Q: The target is a glycosyl transferase from Pyramidobacter: MPKIIHYCWFGEKKFPALGRRCLASWKKYLPDYRIVLWNELNFDLSAFRFTREAAAMKKWAFVSDFLRIYALYHQGGVYLDSDVEVLKPLDGFLRHRAFTGFERPGCPVTGIMGAEAGHPWIEGLLDDYVRKRFVDENGAPDLTPNTGLITRDLQERYGVLLNNRKQFLDDGLCIYPQEIFCPLTLKGENYGKNFAGAFTVHWFAGSWRPPGARLVSGLGRVLRKVHLYNAARRIVRGKDA

The starting minibinder is: SLTPEEQEIKEDLEDVYAPVQEYQQYAKDTGLPEEQAAAEYGFTPAELALVKAFQALYDEYAKAGQWRELFDALETL

Predicted structure:
């Protein structure tokens, strides 16, 4: 597969500090990869019913879910969620025709996916998405998680076992165990563990989930910086006074 | 002009302000009562109060370019 990294940022919000940290890790460990950002400037959200309807409701996570499939189908390479930090070179995984890994034992897909352009796995997913509506006949959105759709597809078309073990499937698709790409779970399991065997870590900084604790934690960090700065500044000004 | 340290703090505050704006857009779009929208976003009442106090100070000082004044005002949080 080609040395291309795809990522998404829609909705024209400022790209967050965690995302910049992750992007820096991609440049550090993947210096010969071309990095492609997908946003409103280079993708027409009205071109597909699913993306048009999801964008109209500002469901940007669902727009990104479509874009990962679209980008891998048309260009190939590696898609990374913007909250995935790279810890080691990924070149060894490019020998597969496609790959991903377990996010947890019941979920054989995570925030890293790789494929050659036109790969049958990705083609089948894209075929489903181009016919898919985000909003049903009654105006209700379909909020089925992308990982659930992909998990069902892998079970039905490739016979994946939900056992959190390395698997070589048809069409040269390889599924890696959780410790390779997603050593930290959404619930923070394995927090504080050494990630020595991991090639990536997924921080789960998604904006559509209940993000209040993450927001408050980030605010707390910045407020501590401000308090320390103010204290240092008062010491200097007190000496001058 | 801001010192390099002050510039870093400014950028960090800008980065935290963006998620605060996302919460407000979420709350507006759902049309839910504030306490329910906040609970769905994962805030306790104390956490929501902190976020609202931060937003008010940011809106007053940062939008006027008064970054050092904002740093001083944030001492109350």
């Amino acid at each position: 597969m080609p040395k291309i990294i795809h990522y998404c940022w829609f909705g024209e919000k400022k790209f967050p500090a965690l995302g910049r940290r992750c992007l820096a890790s991609w440049k550090k460990y993947l210096p010969d990869y071309r990095i492609v950002l997908w946003n409103e400037l280079n993708f027409d959200l009205s071109a597909f019913r699913f993306t048009r309807e999801a964008a109209a409701m500002k469901k940007w996570a669902f727009v990104s879910d479509f874009l990962r499939i679209y980008a891998l189908y048309h260009q190939g390479g590696v898609y990374l969620d913007s909250d995935v930090e790279v810890l080691k070179p990924l070149d060894g995984f490019l020998r597969h025709r496609a790959f991903t890994g377990f996010e947890r034992p019941g979920c054989p897909v995570t925030g890293i996916m790789g494929a050659e352009a036109g790969h049958p796995w990705i083609e089948g997913l894209l075929d489903d998405y181009v016919r898919k509506r985000f909003v049903d006949e009654n105006g209700a959105p379909d909020l089925t998680p992308n990982t659930g759709l992909i998990t069902r597809d892998l079970q039905e078309r490739y016979g994946v076992l939900l056992n959190n073990r390395k698997q070589f499937l048809d069409d040269g698709l390889c599924i890696y165990p959780q410790e390779i790409f997603c050593p930290l779970t959404l619930k923070g399991e394995n927090y504080g563990k050494n990630f020595a065997g991991a090639f990536t870590v997924h921080w789960f900084a998604g904006s559509w989930r209940p993000p209040g604790a993450r927001l408050v934690s980030g605010l707390g960090r910045v407020l501590r910086k401000v308090h320390l700065y103010n204290a240092a500044r008062r010491i200097v000004r007190g000496k001058d006074a | 002009s801001l010192t390099p340290e002050e510039q870093e703090i400014k950028e960090d505050l800008e980065d935290v302000y963006a998620p605060v704006q996302e919460y407000q857009q979420y709350a507006k779009d759902t049309g839910l009562p504030e306490e329910q929208a906040a609970a769905e976003y994962g805030f306790t009442p104390a956490e929501l109060a902190l976020v609202k106090a931060f937003q008010a100070l940011y809106d007053e000082y940062a939008k006027a370019g008064q970054w050092r004044e904002l740093f001083d005002a944030l001492e109350t949080l």

A: All structures and binding effects here are computed predictions, not measurements.

Q: The first mutant has leucine in place of the binder's Val16 and Gln21, glycine in place of Glu22 and methionine in place of Leu74. Val16 touches target Leu219, Leu74 meets target Leu223, Val226 and His227, and the others lack stable contacts. Where is it predicted to land relative to the start?

A: Far below it. No reliable pose emerges. Glycine may weaken helix 1, or the reshaped hydrophobic side chains may fit poorly.

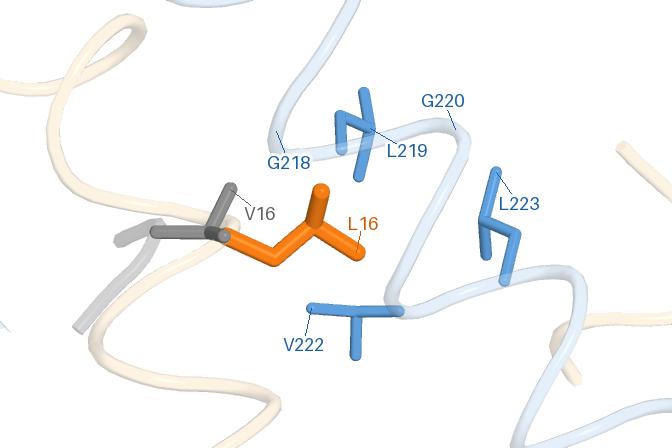
Leucine in place of Val16 near target Leu219 and Val222, overlaid on the earlier pose, with the old side chain gray, the new orange and target residues blue. In every panel, a dashed line is a polar contact in that particular model; only those that persist from model to model count as bonds in the text.

Q: Next come methionine in place of Gln21, isoleucine in place of Val51, tyrosine in place of Phe71 and alanine in place of Leu77. Val51 grazes target Leu215, Val216 and Leu219, Phe71 meets target Tyr229 and Asn230, and Leu77 touches target Leu223. Does the modelled complex tighten or loosen?

A: It loosens greatly, leaving no trustworthy pose. Alanine may leave Leu223 uncovered, but no substitution is isolated.

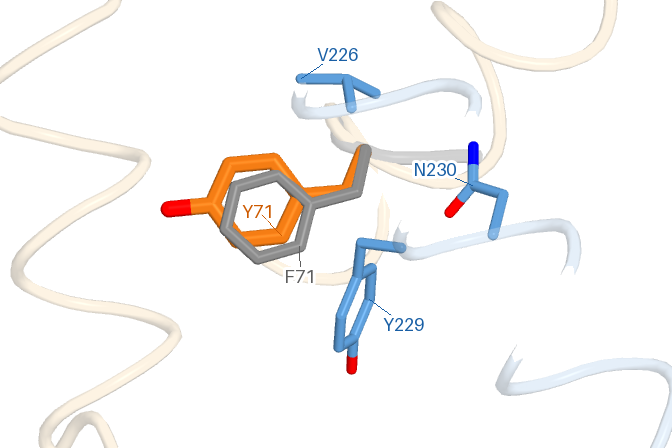
Tyrosine in place of Phe71 near target Tyr229 and Asn230, overlaid on the earlier pose.

Q: With only arginine in place of Glu22, which has no lasting target contact, would the binder lose grip?

A: Yes, its predicted grip loosens sharply and its placement becomes uncertain. The contacts don't explain this, though reversing the charge might disfavor a positively charged target surface.

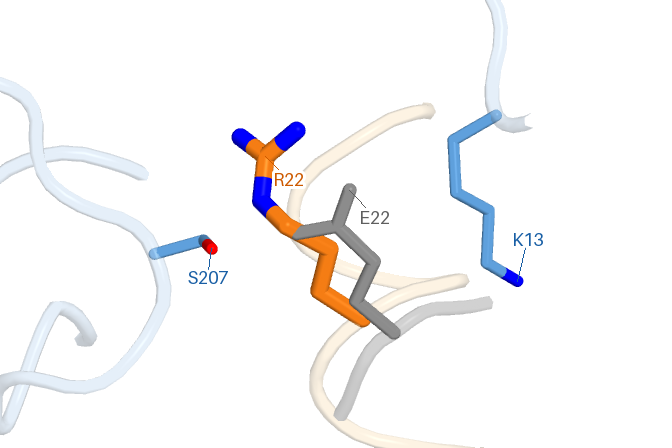
Arginine in place of Glu22 with target Lys13 and Ser207, overlaid on the earlier pose.

Q: I only have budget for mutants that improve binding. Does isoleucine in place of Tyr41 qualify? This helix 2 tyrosine rests against target Pro211 and shares a backbone hydrogen bond with target Gly212.

A: It doesn't; predicted binding falls steeply. The hydrogen bond survives, but the pose shifts, Ile41 meets target Leu186 instead, and binder Pro19 leaves target Leu215. A flat ring probably suits Pro211 better than a branched chain.

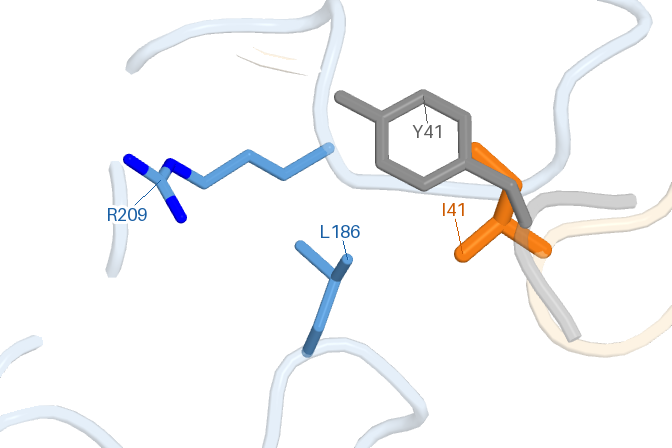
Isoleucine in place of Tyr41 near target Leu186 and Arg209, with the old binder overlaid on the new pose.

Q: Consider valine in place of Leu13 and aspartate in place of Val20, helix 1 residues that touch target Val222 and Leu215 respectively. Where does this mutant land?

A: Far below the start in the predictions, without a dependable pose. Burying a charge against leucine is probably costly, and valine may not reach Val222.

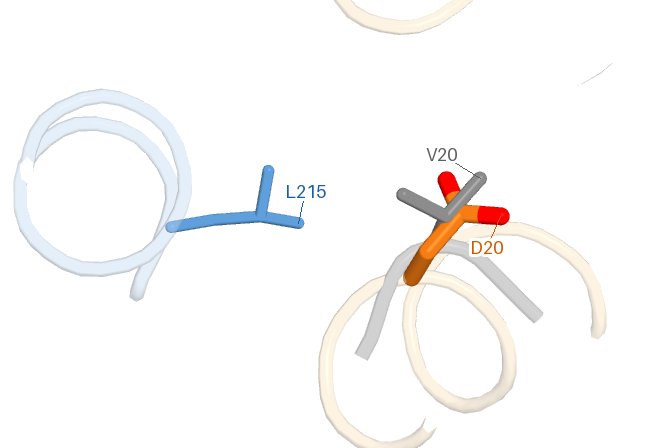
Aspartate in place of Val20 beside target Leu215, overlaid on the earlier pose.

Q: Now take glutamine in place of Glu11, valine in place of Leu13, phenylalanine in place of Tyr41 and tyrosine in place of Phe54. Glu11 has no firm contact; the others touch target Val222, Pro211 and Leu219 respectively. Is the computed complex tighter or looser?

A: Much looser, with no convincing placement. Shortening residue 13 is again a suspect, as is adding a hydroxyl near the nonpolar Leu219.

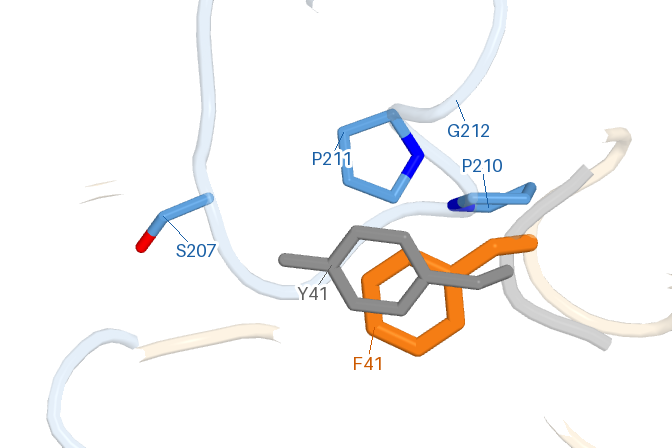
Phenylalanine in place of Tyr41 near target Pro211 and Gly212, overlaid on the earlier pose.

Q: Would methionine in place of Val16, by target Leu219, and histidine in place of Phe71, by target Tyr229, cost the binder grip?

A: Yes, a great deal in the model, which settles on no clear pose. Methionine may crowd its site, or histidine may be too polar.

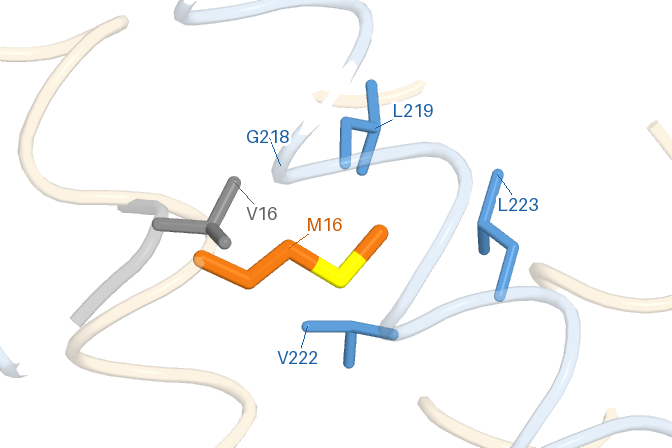
Methionine in place of Val16 near target Leu219 and Val222, overlaid on the earlier pose.

Q: Another mutant has isoleucine in place of Glu40, methionine in place of Phe54, tryptophan in place of Arg68 and leucine in place of Phe71. Glu40 and Arg68 skim target Pro210 and Arg233 respectively, while the phenylalanines touch target Leu219 and Tyr229. Is it worth my budget?

A: No, predicted binding drops heavily and the pose is unreliable. Losing both aromatic contacts could matter, but the four effects cannot be separated.

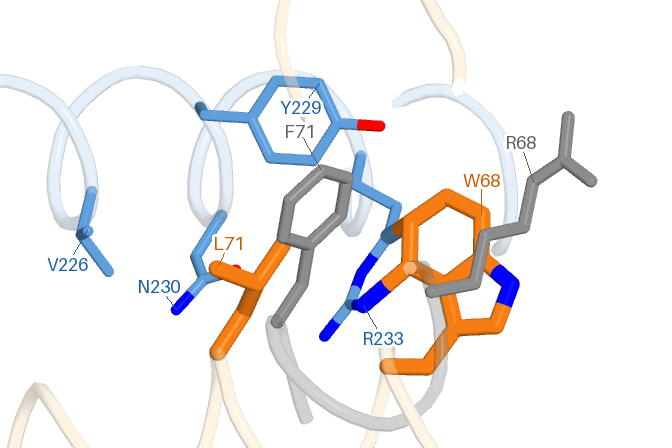
Leucine in place of Phe71 and tryptophan in place of Arg68, with target Val226, Tyr229, Asn230 and Arg233.

Q: Where does serine in place of Pro19 land? The proline sits within helix 1, against target Leu215.

A: Above the start, as predicted, so this becomes the best design so far and Ser19 is carried forward. Serine still touches Leu215. Proline lacks the backbone NH needed for helical hydrogen bonding, so removing it probably lets helix 1 sit more comfortably along the target.

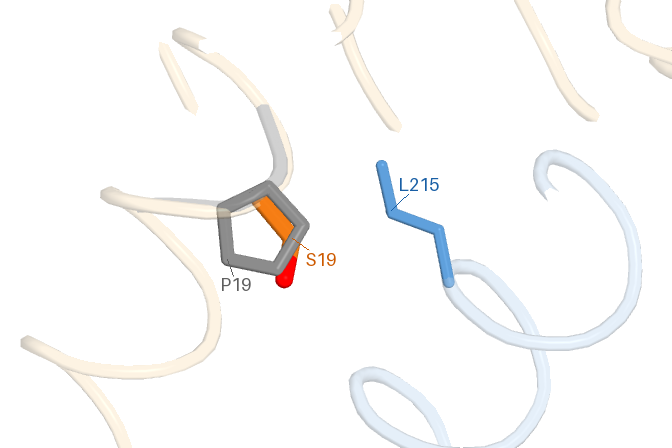
Serine in place of Pro19 beside target Leu215, with the old binder overlaid on the new pose.

Q: In that design, Gln21 touches target Leu143 and Glu40 has a backbone hydrogen bond with target Lys187. Do methionine in place of Gln21 and threonine in place of Glu40 tighten or loosen the complex?

A: Neither; modelled binding is about unchanged, and the pair is not kept. Met21 meets target Pro145, binder Glu14 reaches target Pro141, and binder Glu75 hydrogen-bonds to target His227. Thr40 only brushes Lys187, so gains and losses may cancel.

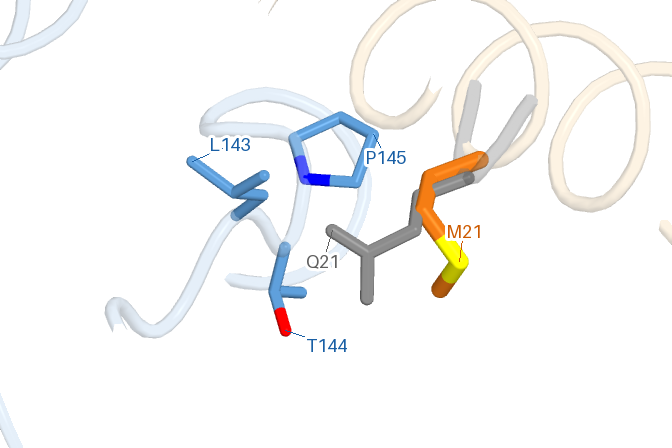
Methionine in place of Gln21 with target Leu143, Thr144 and Pro145.

Q: Suppose leucine goes in place of Glu5 and Glu47, alanine in place of Val16 and isoleucine in place of Phe54. The glutamates touch target Tyr229 and Val216 respectively, and the other two touch target Leu219. Would grip be lost?

A: Yes, predicted grip weakens greatly, and no credible pose remains. Shrinking two residues around Leu219 may leave a gap.

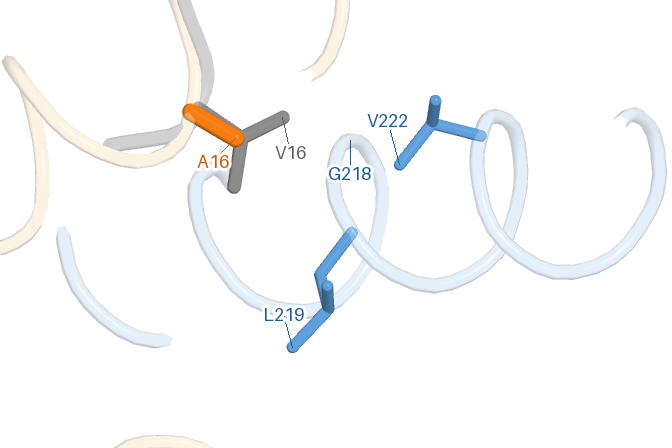
Alanine in place of Val16 near target Leu219 and Val222, overlaid on the earlier pose.

Q: Does tyrosine in place of both Glu47 and Lys63 make my budget? On helix 3, Glu47 lies against target Val216, while Lys63 has no consistent contact.

A: It doesn't; computed binding falls a long way. Tyr47 still touches Val216, Tyr63 finds no steady partner, and binder Phe43 adds target Leu215. These contacts don't account for the drop.

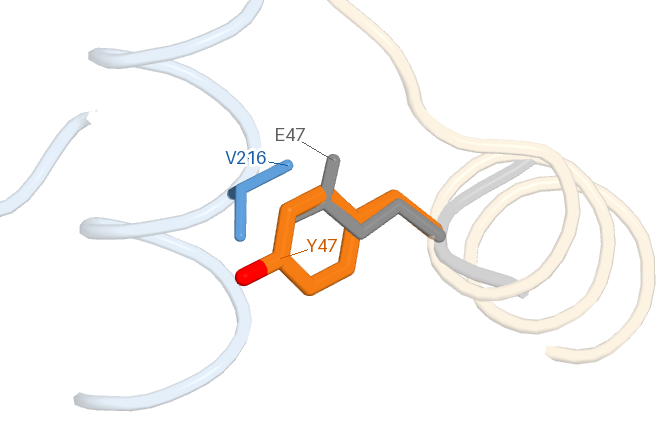
Tyrosine in place of Glu47 beside target Val216, with the old binder overlaid on the new pose.

Q: Next are methionine in place of Gln21, lysine in place of Glu60, glycine in place of Ala62 and isoleucine in place of Phe71. Gln21 touches target Leu143, Phe71 meets target Tyr229 and Asn230, and the other two lack regular contacts. Where does this land against the best design so far?

A: Above it in the predictions, and all four are kept. Met21 spans target Leu143 and Pro145, Ile71 preserves the phenylalanine's contacts, Gly62 grazes target Ala140, and Lys60 stays unengaged. Binder Ile9, Glu14 and Tyr26 gain target Lys225, Pro141 and Leu186 respectively. The broader interface may explain the gain, but no single substitution can claim it.

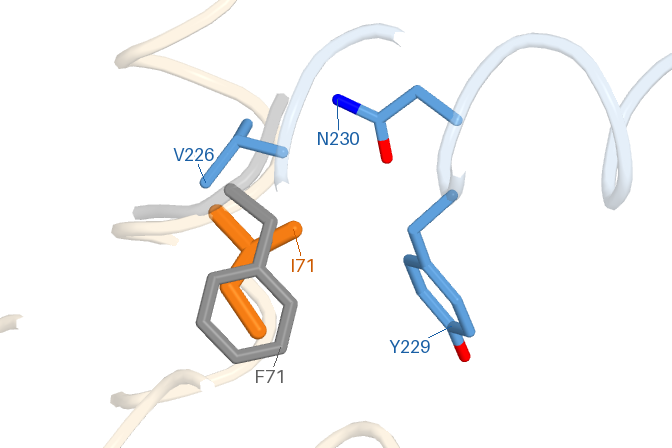
Isoleucine in place of Phe71 with target Val226, Tyr229 and Asn230.

Q: Now glutamate goes in place of Ala18, Ser19 and Tyr41, and isoleucine in place of Met21. Ala18 touches target Leu143, Met21 target Leu143 and Pro145, Ser19 target Leu215, and Tyr41 target Pro211 and Gly212. Tighter or looser in the model?

A: Far looser. The pose shifts, Glu18 and Ile21 disengage, and Glu19 and Glu41 make only glancing contacts. Binder Tyr23 gains target Leu215, but binder Glu11 and Glu14 lose target Lys59. These largely nonpolar patches probably accommodate carboxylates poorly.

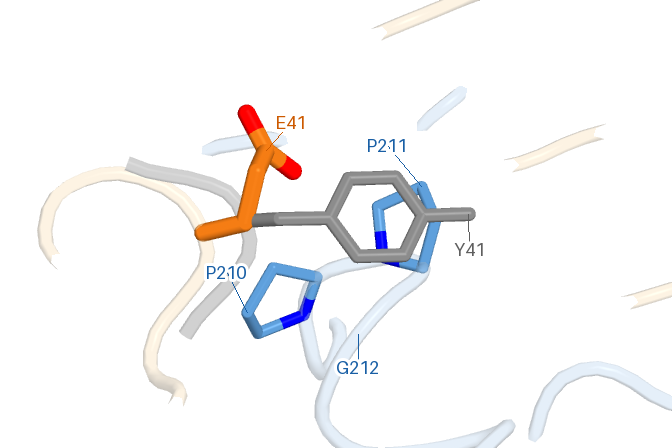
Glutamate in place of Tyr41 near target Pro211 and Gly212, with the old binder overlaid on the new pose.

Q: On helix 4, Ile71 meets target Tyr229 and Asn230, while Glu75 hydrogen-bonds to target His227 and Asn230 and forms a salt bridge with target Arg234. Would leucine in place of Ile71 and glutamine in place of Glu75 lose grip?

A: No, predicted grip tightens, and both are carried forward. Leu71 adds target Val226. Gln75 gives up the salt bridge, keeps its Asn230 bond and rests against His227, which gains a backbone hydrogen bond with binder Leu74. Binder Met21 loses target Leu143. Leucine's shape and helical preference may seat helix 4 better, though glutamine could contribute too. Evidently Leu71 is tolerated here, despite appearing in a poor mutant earlier.

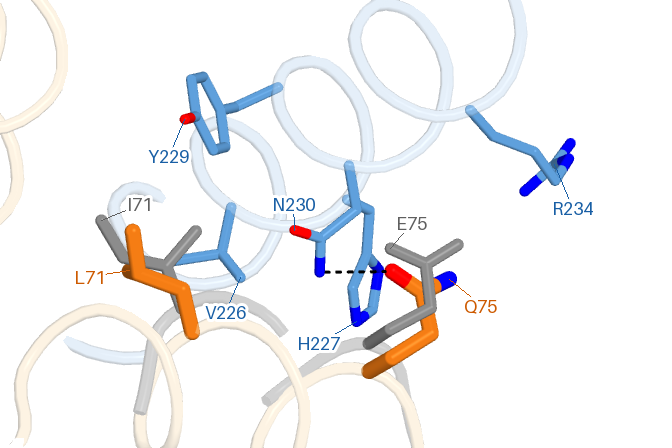
Leucine in place of Ile71 and glutamine in place of Glu75, with target Val226, His227, Tyr229, Asn230 and Arg234.

Q: Take leucine in place of Glu5, methionine in place of Leu13, and tyrosine in place of Gly42 and Asp72. Glu5 and Leu13 touch target Tyr229 and Val222 respectively, loop residue Gly42 skims target Pro210, Gly212 and Ala213, and Asp72 skims target Asn230. Does it qualify for my budget?

A: No, predicted binding is far weaker. Leu5 and Tyr72 resemble their predecessors in contacts, and Tyr42 reaches target Lys187, Pro210 and Pro211. However, Met13 only grazes Val222, and binder Asp12, Leu71 and Leu74 lose contacts with target Val222, Val226 and His227 respectively. Small gains elsewhere apparently cannot offset loosening along this target helix.

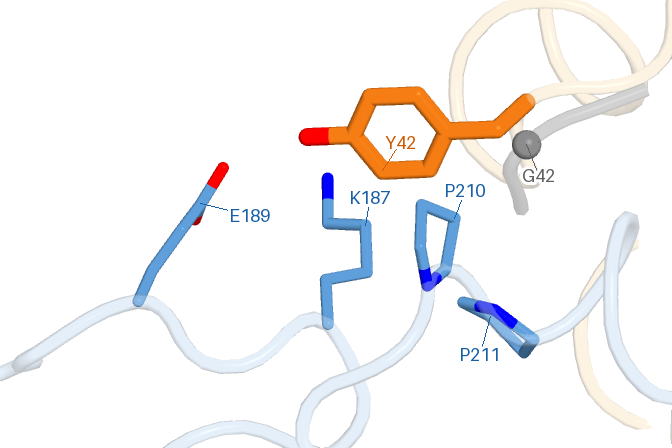
Tyrosine in place of Gly42 near target Lys187, Pro210 and Pro211.

Q: Which design is best overall?

A: The one with Ser19, Met21, Lys60, Gly62, Leu71 and Gln75. It is predicted to bind far better than the start, with a confidently modelled interface: SLTPEEQEIKEDLEDVYASVMEYQQYAKDTGLPEEQAAAEYGFTPAELALVKAFQALYDKYGKAGQWRELLDALQTL

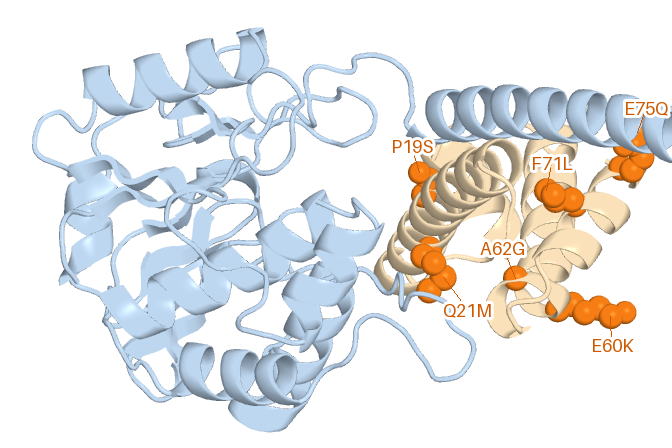
The final complex, with the target pale blue, the binder pale orange and side chains that differ from the start as orange spheres.

Q: What does this target want from a binder?

A: The predictions favor hydrophobic cover along the target helix from Leu215 to Tyr229, supplied by binder Ile9, Leu13, Val16, Val20, Phe43, Leu50, Phe54, Leu71, Leu74 and Leu77. They favor an aromatic ring at binder position 41 against target Pro211. Helix 1 does better without proline at 19, and in the best design it also reaches target Leu143 and Pro145 through Tyr17, Ala18 and Met21.

Around that core, acidic binder residues meet target bases: Asp12 with Lys225, Glu14 and Asp15 with Lys59, and Asp29 with Arg104. Neutral glutamine serves at binder position 75.

The predictions argue against arginine at binder position 22 and isoleucine at 41. They also suggest avoiding new charges against nonpolar patches and resizing binder residues 13, 16 or 54, though that evidence comes only from combined substitutions.